# Antibody Fv variants against a SAM domain-containing protein

The target was a SAM domain-containing protein from Selaginella moellendorffii: MQTLEEYLGNGVLAGSSKIFTTNGYDDVHSLKSMTKNDMKSLGLTKQQQNALELRAFLDGHGLFEYADALEATRKTLAELRRGSSSVLSTRYGMKKGHASRFMEQESPLGDPKFTAGGCYLFNFTCLCNP

The starting Fv, numbered sequentially along each chain: VH: EVKLQESGAELVKPGASVKLSCKASGYTFTNFFMDWVKQRPGQGLEWIGNIYPSGGAANYNEKFKNKATLTVDTSSSTAYMQLSSLTSDDSAVYYCARVGASYSSDSSNLYVFWGQGTSVTVSS VL: DIVMTQSQKFMSTSVGDRVSITCKASQNVRNYLSWYQQKPGKSPKPLIYWASSRHTGVPDRFTGSRSGTDFTLTISNVQSEDLADYFCEQDDSEVLTFGAGTKLELK

Predicted complex (target, then binder):
Amino acid sequence: MQTLEEYLGNGVLAGSSKIFTTNGYDDVHSLKSMTKNDMKSLGLTKQQQNALELRAFLDGHGLFEYADALEATRKTLAELRRGSSSVLSTRYGMKKGHASRFMEQESPLGDPKFTAGGCYLFNFTCLCNP
Amino acid sequence: EVKLQESGAELVKPGASVKLSCKASGYTFTNFFMDWVKQRPGQGLEWIGNIYPSGGAANYNEKFKNKATLTVDTSSSTAYMQLSSLTSDDSAVYYCARVGASYSSDSSNLYVFWGQGTSVTVSS
Amino acid sequence: DIVMTQSQKFMSTSVGDRVSITCKASQNVRNYLSWYQQKPGKSPKPLIYWASSRHTGVPDRFTGSRSGTDFTLTISNVQSEDLADYFCEQDDSEVLTFGAGTKLELK
Repeated sequence: MQTLEEYLGNGVLAGSSKIFTTNGYDDVHSLKSMTKNDMKSLGLTKQQQNALELRAFLDGHGLFEYADALEATRKTLAELRRGSSSVLSTRYGMKKGHASRFMEQESPLGDPKFTAGGCYLFNFTCLCNP
Repeated sequence: EVKLQESGAELVKPGASVKLSCKASGYTFTNFFMDWVKQRPGQGLEWIGNIYPSGGAANYNEKFKNKATLTVDTSSSTAYMQLSSLTSDDSAVYYCARVGASYSSDSSNLYVFWGQGTSVTVSS
Repeated sequence: DIVMTQSQKFMSTSVGDRVSITCKASQNVRNYLSWYQQKPGKSPKPLIYWASSRHTGVPDRFTGSRSGTDFTLTISNVQSEDLADYFCEQDDSEVLTFGAGTKLELK
């Protein structure tokens, strides 16, 4: 079972669990539900917001083992996804199959929010359903 | 203050090996990749590879895969690079560094920093 | 590998001048380009990241710009301490690659 501290990891979120628990984000599921507005209202830095977005994506794709290493690149989730799977594997040590999963065009396929007029990535272009 | 302190100059014979060190201080060693870069006189810089200190996984430029071996000792916050089967083409200054593009934030200097360099001279 | 070409190996200038140093990428590197200053016997010092953003402590007379795959470092009002080697670095591919450098020297 992943604790809140294990999820927050060893980067810019390390030691910040009280900010989250004080505001009712006291488990990993609750933490992953935060919106950007929620993060801003807690006073999180841009780097902390980017780290939460990255970790939520990685956890949702079974890639959380790379969370600390990918945060150590100091690139955002968006910047990492605009690269290529070969950069992820050659430069940052992701196994090839995992790098391919990270780069999948379908986006997080378990995300039900695509039905609400959401956008998804196609050939590095955001496409919105009408 | 971030500091990367590299080991001293090396004079070595062809065919030998050398192990260079880079001691980090002023930051959390396990939170950043450590890169190694080669600079030959009158020539450009070449990226050798990097290592993520937590777990010690290293990634290499294909050109250096059979030349360089990157390791770390997290207890001493020290990165190492071993160069094997030395030839005159390996004579260069070698840097440890935290390099590459970073976030455009007020902390950008915290991500990019270079050691002072280690001169390796291979002579017969 | 992405080749970074600095076509001028040397550039002569005088104190107070404006000089532009160019770097051309062999393919699109987006804005993942940095500029470094290196003085003899010293390690590289970062100047510019993300094509046009200055690192902390870098004087305003250093500016970076991009036009497609062509990148320019401009030094206005050159000072004697600006006489150094300048090189670019791209970080948009598997292998980080660097320009060969441009040495800025006095006339």

All structures and binding outcomes here were predicted by computation, and none was tested experimentally.

1. Heavy Y52G+Y111S was predicted to impair binding severely relative to the starting design, which remained the reference. Heavy Y52 in CDR-H2 had rested against target helix residues D68, A69 and A72, and heavy Y111 in CDR-H3 against target R74. The variant could not be placed reliably, plausibly because glycine and serine cannot fill the space left by aromatic rings.

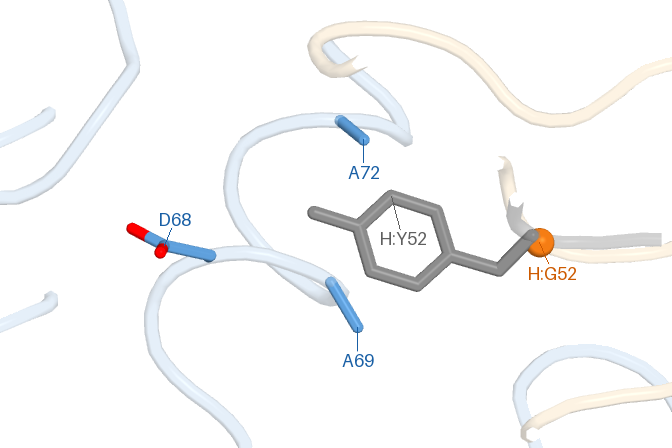
Heavy Y52G is overlaid on the reference pose near target D68, A69 and A72, with the old side chain gray, the new one orange and target residues blue. Here and below, any dashes link polar atoms that lie close in one sampled model; the text counts only contacts that most of the models share.

2. Predicted affinity was far lower for heavy Y111F + light D91N, and the binding mode was uncertain. Light D91 in CDR-L3 had formed salt bridges with target K75 and R91. Asparagine keeps the size but drops the charge, making it the likelier culprit, although the heavy Y111 hydroxyl was lost too.

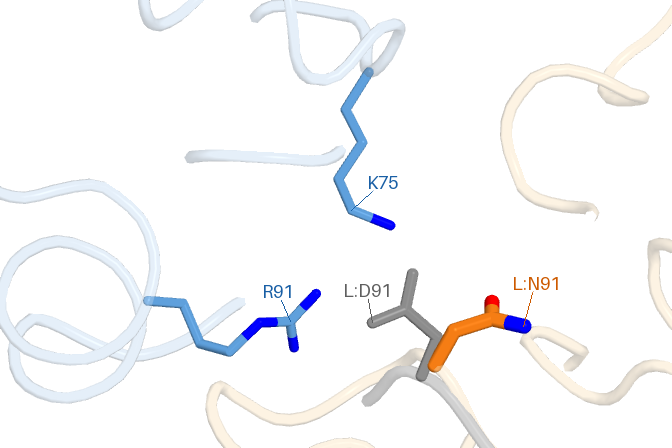
Light D91N is overlaid on the reference pose near target K75 and R91.

3. Heavy F32L+Y52P + light S93L was expected to hurt badly. Heavy F32 in CDR-H1 had leaned on target R74, and the light S93 backbone had hydrogen-bonded to target R91. No dependable complex emerged; losing the heavy F32 and Y52 rings, or distorting CDR-H2 with proline, could have been responsible.

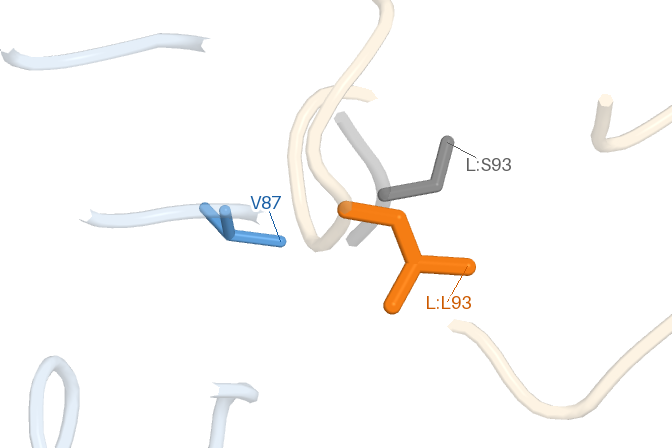
Light S93L is shown on the reference pose beside target V87.

4. With heavy N50D+S105Y + light Y32L, predicted binding was sharply reduced. Heavy N50 in CDR-H2 had hydrogen-bonded to the target R91 backbone, whereas heavy S105 had no stable contact and light Y32 only grazed target E79. Aspartate cannot donate a hydrogen bond as an amide does, which may have mattered, but the new contacts were unresolved.

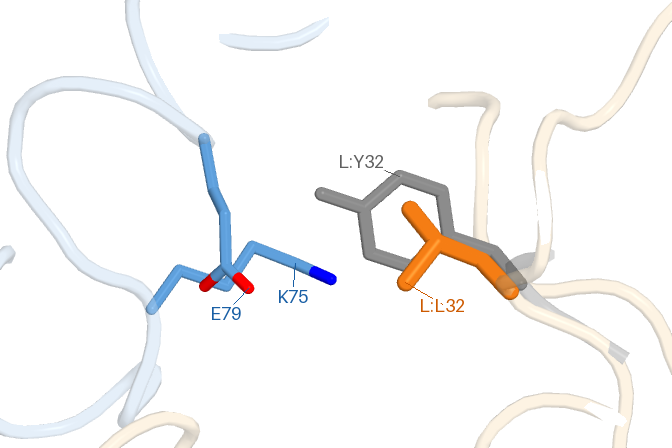
Light Y32L is shown on the reference pose with target K75 and E79.

5. Light R30Y+D91W was predicted to diminish binding greatly, leaving no credible pose. Light R30 in CDR-L1 had lain against target R82, placing like charges together. Any relief of that repulsion was probably outweighed by exchanging the salt-bridging light D91 for a bulky, neutral indole.

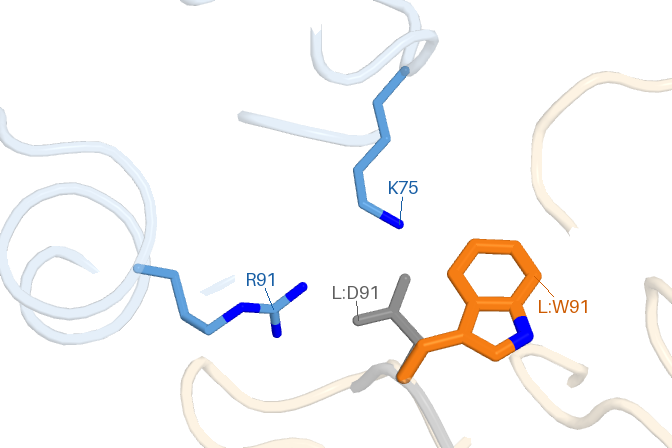
Light D91W is superimposed on the reference pose beside target K75 and R91.

6. Heavy F32M+Y111L had much lower predicted affinity. Both original rings had contacted target R74, and without them the Fv found no well-defined position. Flat aromatic faces suit an arginine's guanidinium group, so hydrophobicity alone may have been a poor substitute.

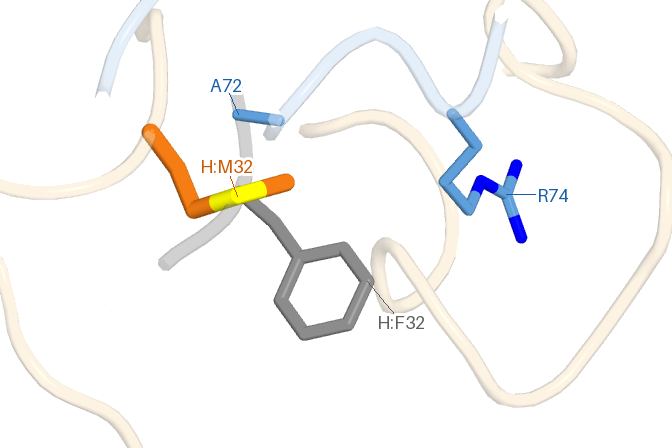
Heavy F32M is shown with target A72 and R74.

7. Predicted binding was also greatly reduced by heavy Y111M + light Y32W. The pair removed a ring beside target R74 and enlarged a CDR-L1 ring near target E79. Without a trustworthy pose, their effects could not be separated.

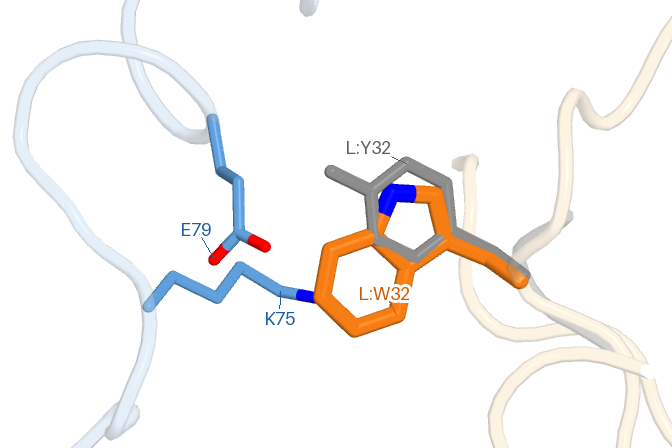
Light Y32W is overlaid on the reference pose near target K75 and E79.

8. Heavy N31I+Y111G + light E94L was predicted to impair binding strongly. Heavy N31 had brushed target N10, G11, A72 and R74, while light E94 in CDR-L3 had sat against target S86 and T90. The variant's placement was uncertain, but hydrophobic groups may have suited these largely polar surroundings poorly, and the heavy Y111 ring was gone again.

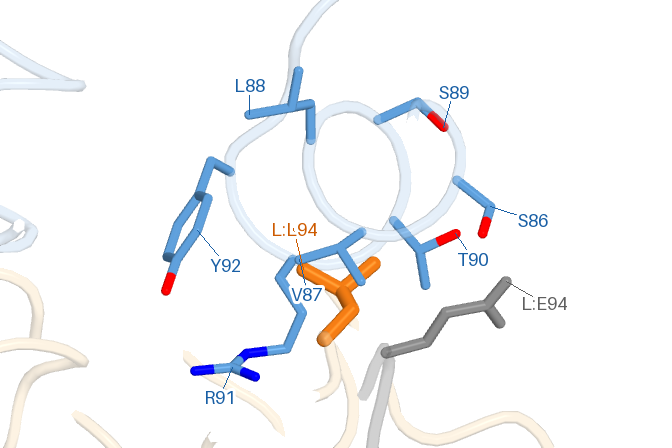
Light E94L is shown on the reference pose along target S86 through Y92.

9. For heavy A101S+Y111F + light V95P, predicted affinity was far lower, with no reliable complex. Heavy A101 had only skimmed target T73 and K75, light V95 had no persistent contact, and heavy F111 retained a ring. The contacts explained little, though the missing hydroxyl or the proline might have altered a loop's shape.

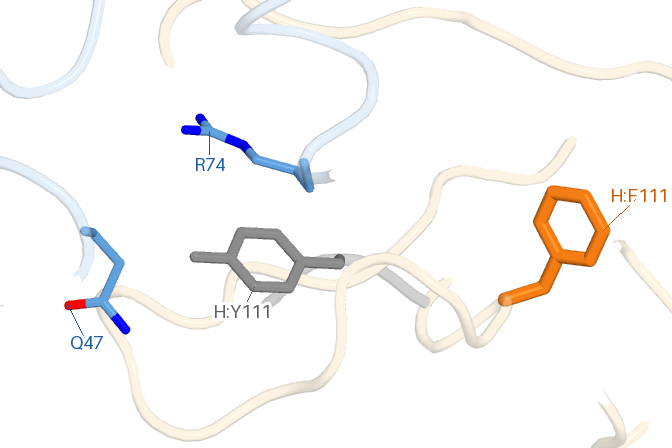
Heavy Y111F is superimposed on the reference pose with target Q47 and R74.

10. Heavy F33V+S107P + light E94D was expected to hurt substantially. Heavy F33 in CDR-H1 had covered target A69, A72, T73 and Y92, a patch probably too broad for valine. The variant, which could not be positioned with confidence, also put proline near target Q47 and shortened the acid beside target S86 and T90.

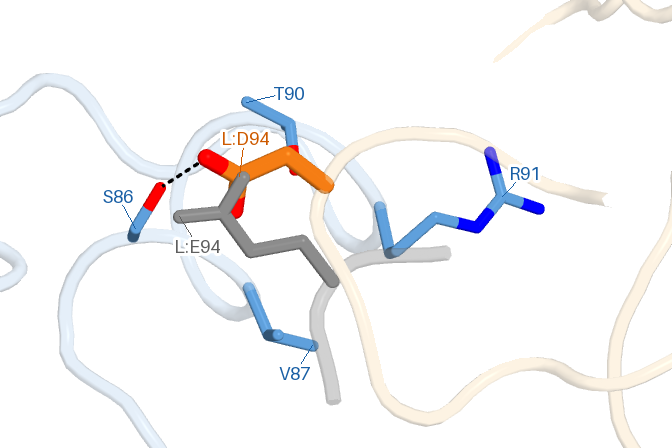
Light E94D is shown with target S86, V87, T90 and R91.

11. Heavy S105T+D106Y + light S93G was predicted to improve binding and became the reference. In CDR-H3, heavy T105 still lacked a stable contact, and heavy Y106 just reached target E79, where the aspartate had had no steady partner. Light G93 kept the backbone bond to target R91, while new hydrogen bonds joined the light D91 backbone to target R91 and light E94 to target T90. Glycine may have let CDR-L3 settle better, and removing an acid near target E79 may also have contributed.

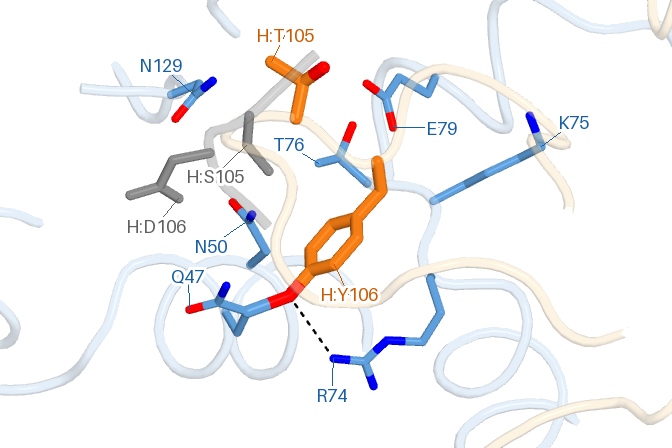
Heavy S105T+D106Y is shown near target Q47, R74, K75 and E79, with the old binder overlaid on the new pose.

12. Predicted affinity was higher with heavy S108G + light E94G, and both replacements were carried forward. Heavy G108 grazed target K75 as the serine had. Light E94 had rested on and hydrogen-bonded to target S86 and T90; the glycine instead used its backbone to bond to target S86 and R91. Hydrogen bonds also appeared between light Y32 and the target R82 backbone, and between the light D92 backbone and target S84, suggesting a closer fit of the light chain.

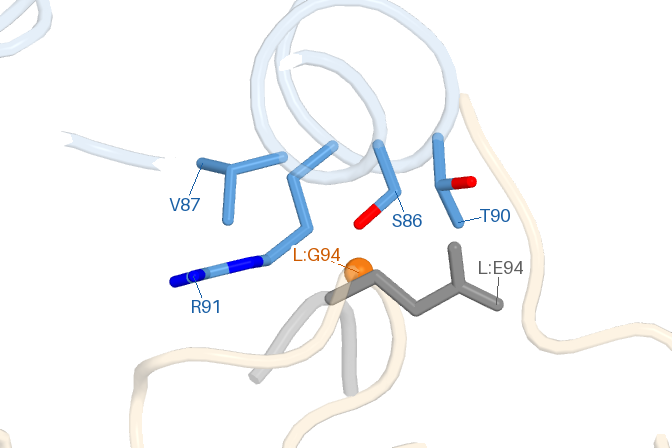
Light E94G is shown beside target S86, V87, T90 and R91.

13. Heavy F32W+Y111N was predicted to diminish binding markedly against this reference. Heavy W32 still lay against target R74, and heavy N111 brushed that arginine, with which the tyrosine by now had no steady contact. Heavy Y106 even gained packing against target Q47, and heavy S107 a hydrogen bond to the target R74 backbone. These contacts did not explain the loss.

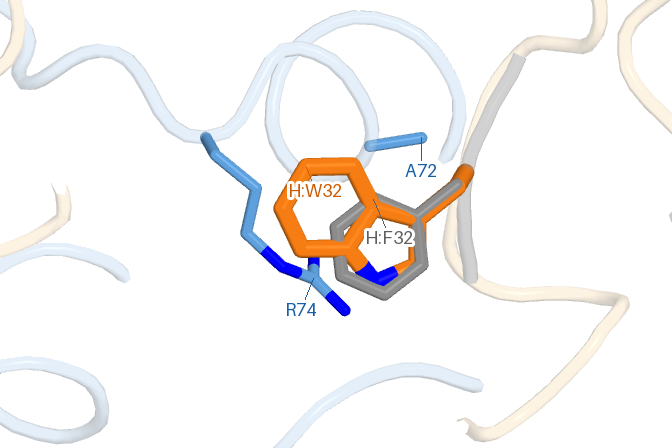
Heavy F32W is shown beside target A72 and R74.

14. Heavy T105S+Y106D + light G94E, restoring the starting residues at those positions, gave much lower predicted affinity. Heavy S105 lacked the backbone bond that threonine now made to target E79, and heavy D106 grazed target K46 instead of R82. Light E94 bonded to target S86 and pressed against S86, V87 and T90, but lacked the glycine's backbone bonds. Hydrogen bonds from light R30 and Y32 to target R82, and from the light D91 backbone to target R91, also vanished, as though the glutamate held the light chain away.

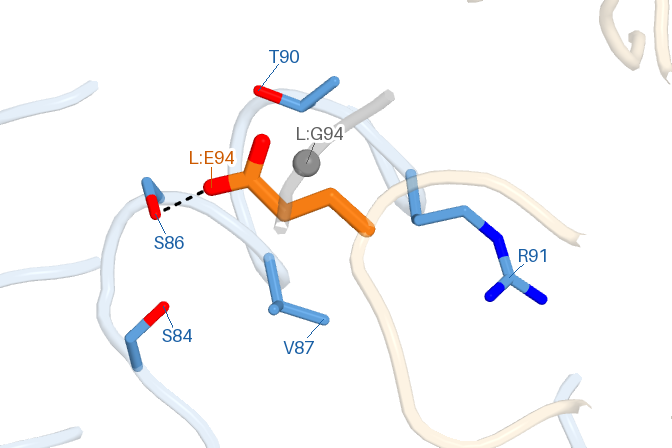
Light G94E is shown with target S84, S86, V87, T90 and R91.

15. Predicted binding was severely reduced for heavy Y52T + light R30K, so the reference stood. Heavy Y52 had supplemented its helix packing with a hydrogen bond to the target D68 backbone, and light R30 had bonded to the target R82 backbone. No convincing pose remained, perhaps because threonine lacks tyrosine's reach and flat surface.

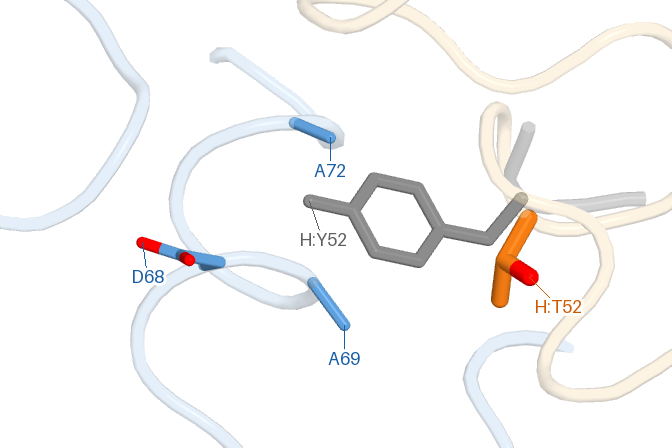
Heavy Y52T is overlaid on the reference pose beside target D68, A69 and A72.

16. Light R30K+D92Y was predicted to boost binding and was kept. Light K30 preserved the bond to the target R82 backbone, which pointed to heavy Y52T as the previous variant's problem. Light Y92 retained the backbone bond to target S84 and added packing against target G83 and S84, small residues that a ring can approach closely. Light Y32 moved its hydrogen bond from the target R82 backbone to that of E79 while settling against R82, and heavy V99 met target R74. The added packing plausibly drove the gain, although neither replacement was tested alone.

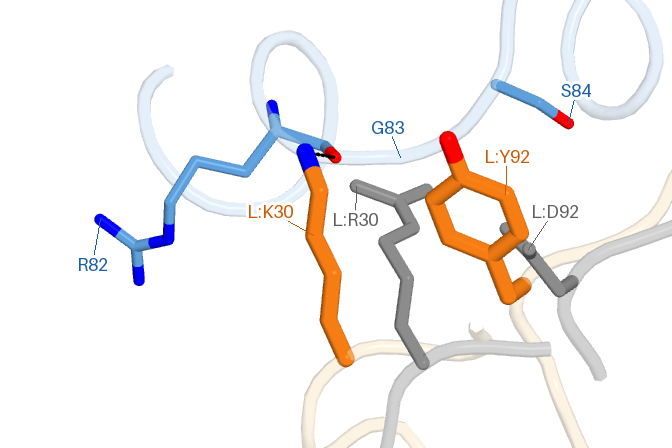
Light R30K+D92Y is shown with target R82, G83 and S84.

Variant 16 was the best overall, with a confidently modelled interface and far higher predicted affinity than the start. It carried heavy S105T+D106Y+S108G and light R30K+D92Y+S93G+E94G.

The final Fv: VH: EVKLQESGAELVKPGASVKLSCKASGYTFTNFFMDWVKQRPGQGLEWIGNIYPSGGAANYNEKFKNKATLTVDTSSSTAYMQLSSLTSDDSAVYYCARVGASYSTYSGNLYVFWGQGTSVTVSS VL: DIVMTQSQKFMSTSVGDRVSITCKASQNVKNYLSWYQQKPGKSPKPLIYWASSRHTGVPDRFTGSRSGTDFTLTISNVQSEDLADYFCEQDYGGVLTFGAGTKLELK

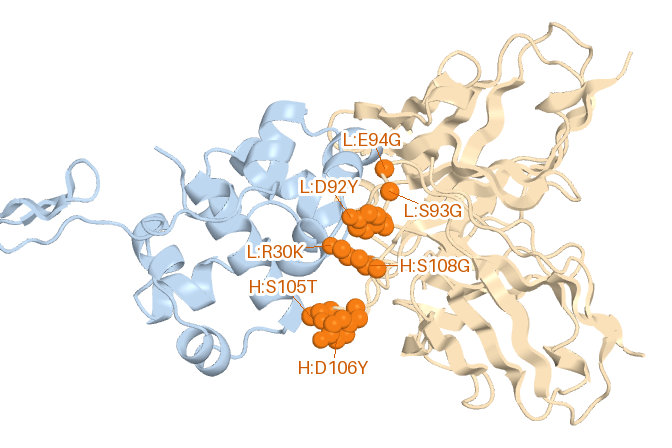
The final complex is shown with the target pale blue, the binder pale orange and side chains that differ from the start as orange spheres.

On the heavy chain, the predictions favored keeping the original aromatics: Y52 and F33 over the helical target residues between D68 and T73, and F32 against target R74. Around target R91 they favored an acid at light 91, which also paired with target K75, amides at heavy 50 and 59 for bonding to the target backbone, and packing from heavy W47 and light L96.

Along the target stretch from E79 to R91, the preferred light chain combined glycines at 93 and 94 for backbone hydrogen bonding, tyrosines at 32 and 92 for packing, a long hydrogen-bond donor at 30, and W50 against target E79.

The predictions argued against neutralizing light D91, shrinking heavy F33 or Y52, replacing heavy F32 or Y111 even conservatively, and restoring bulk at light 94. Because every variant combined replacements, these preferences for individual positions remained inferences.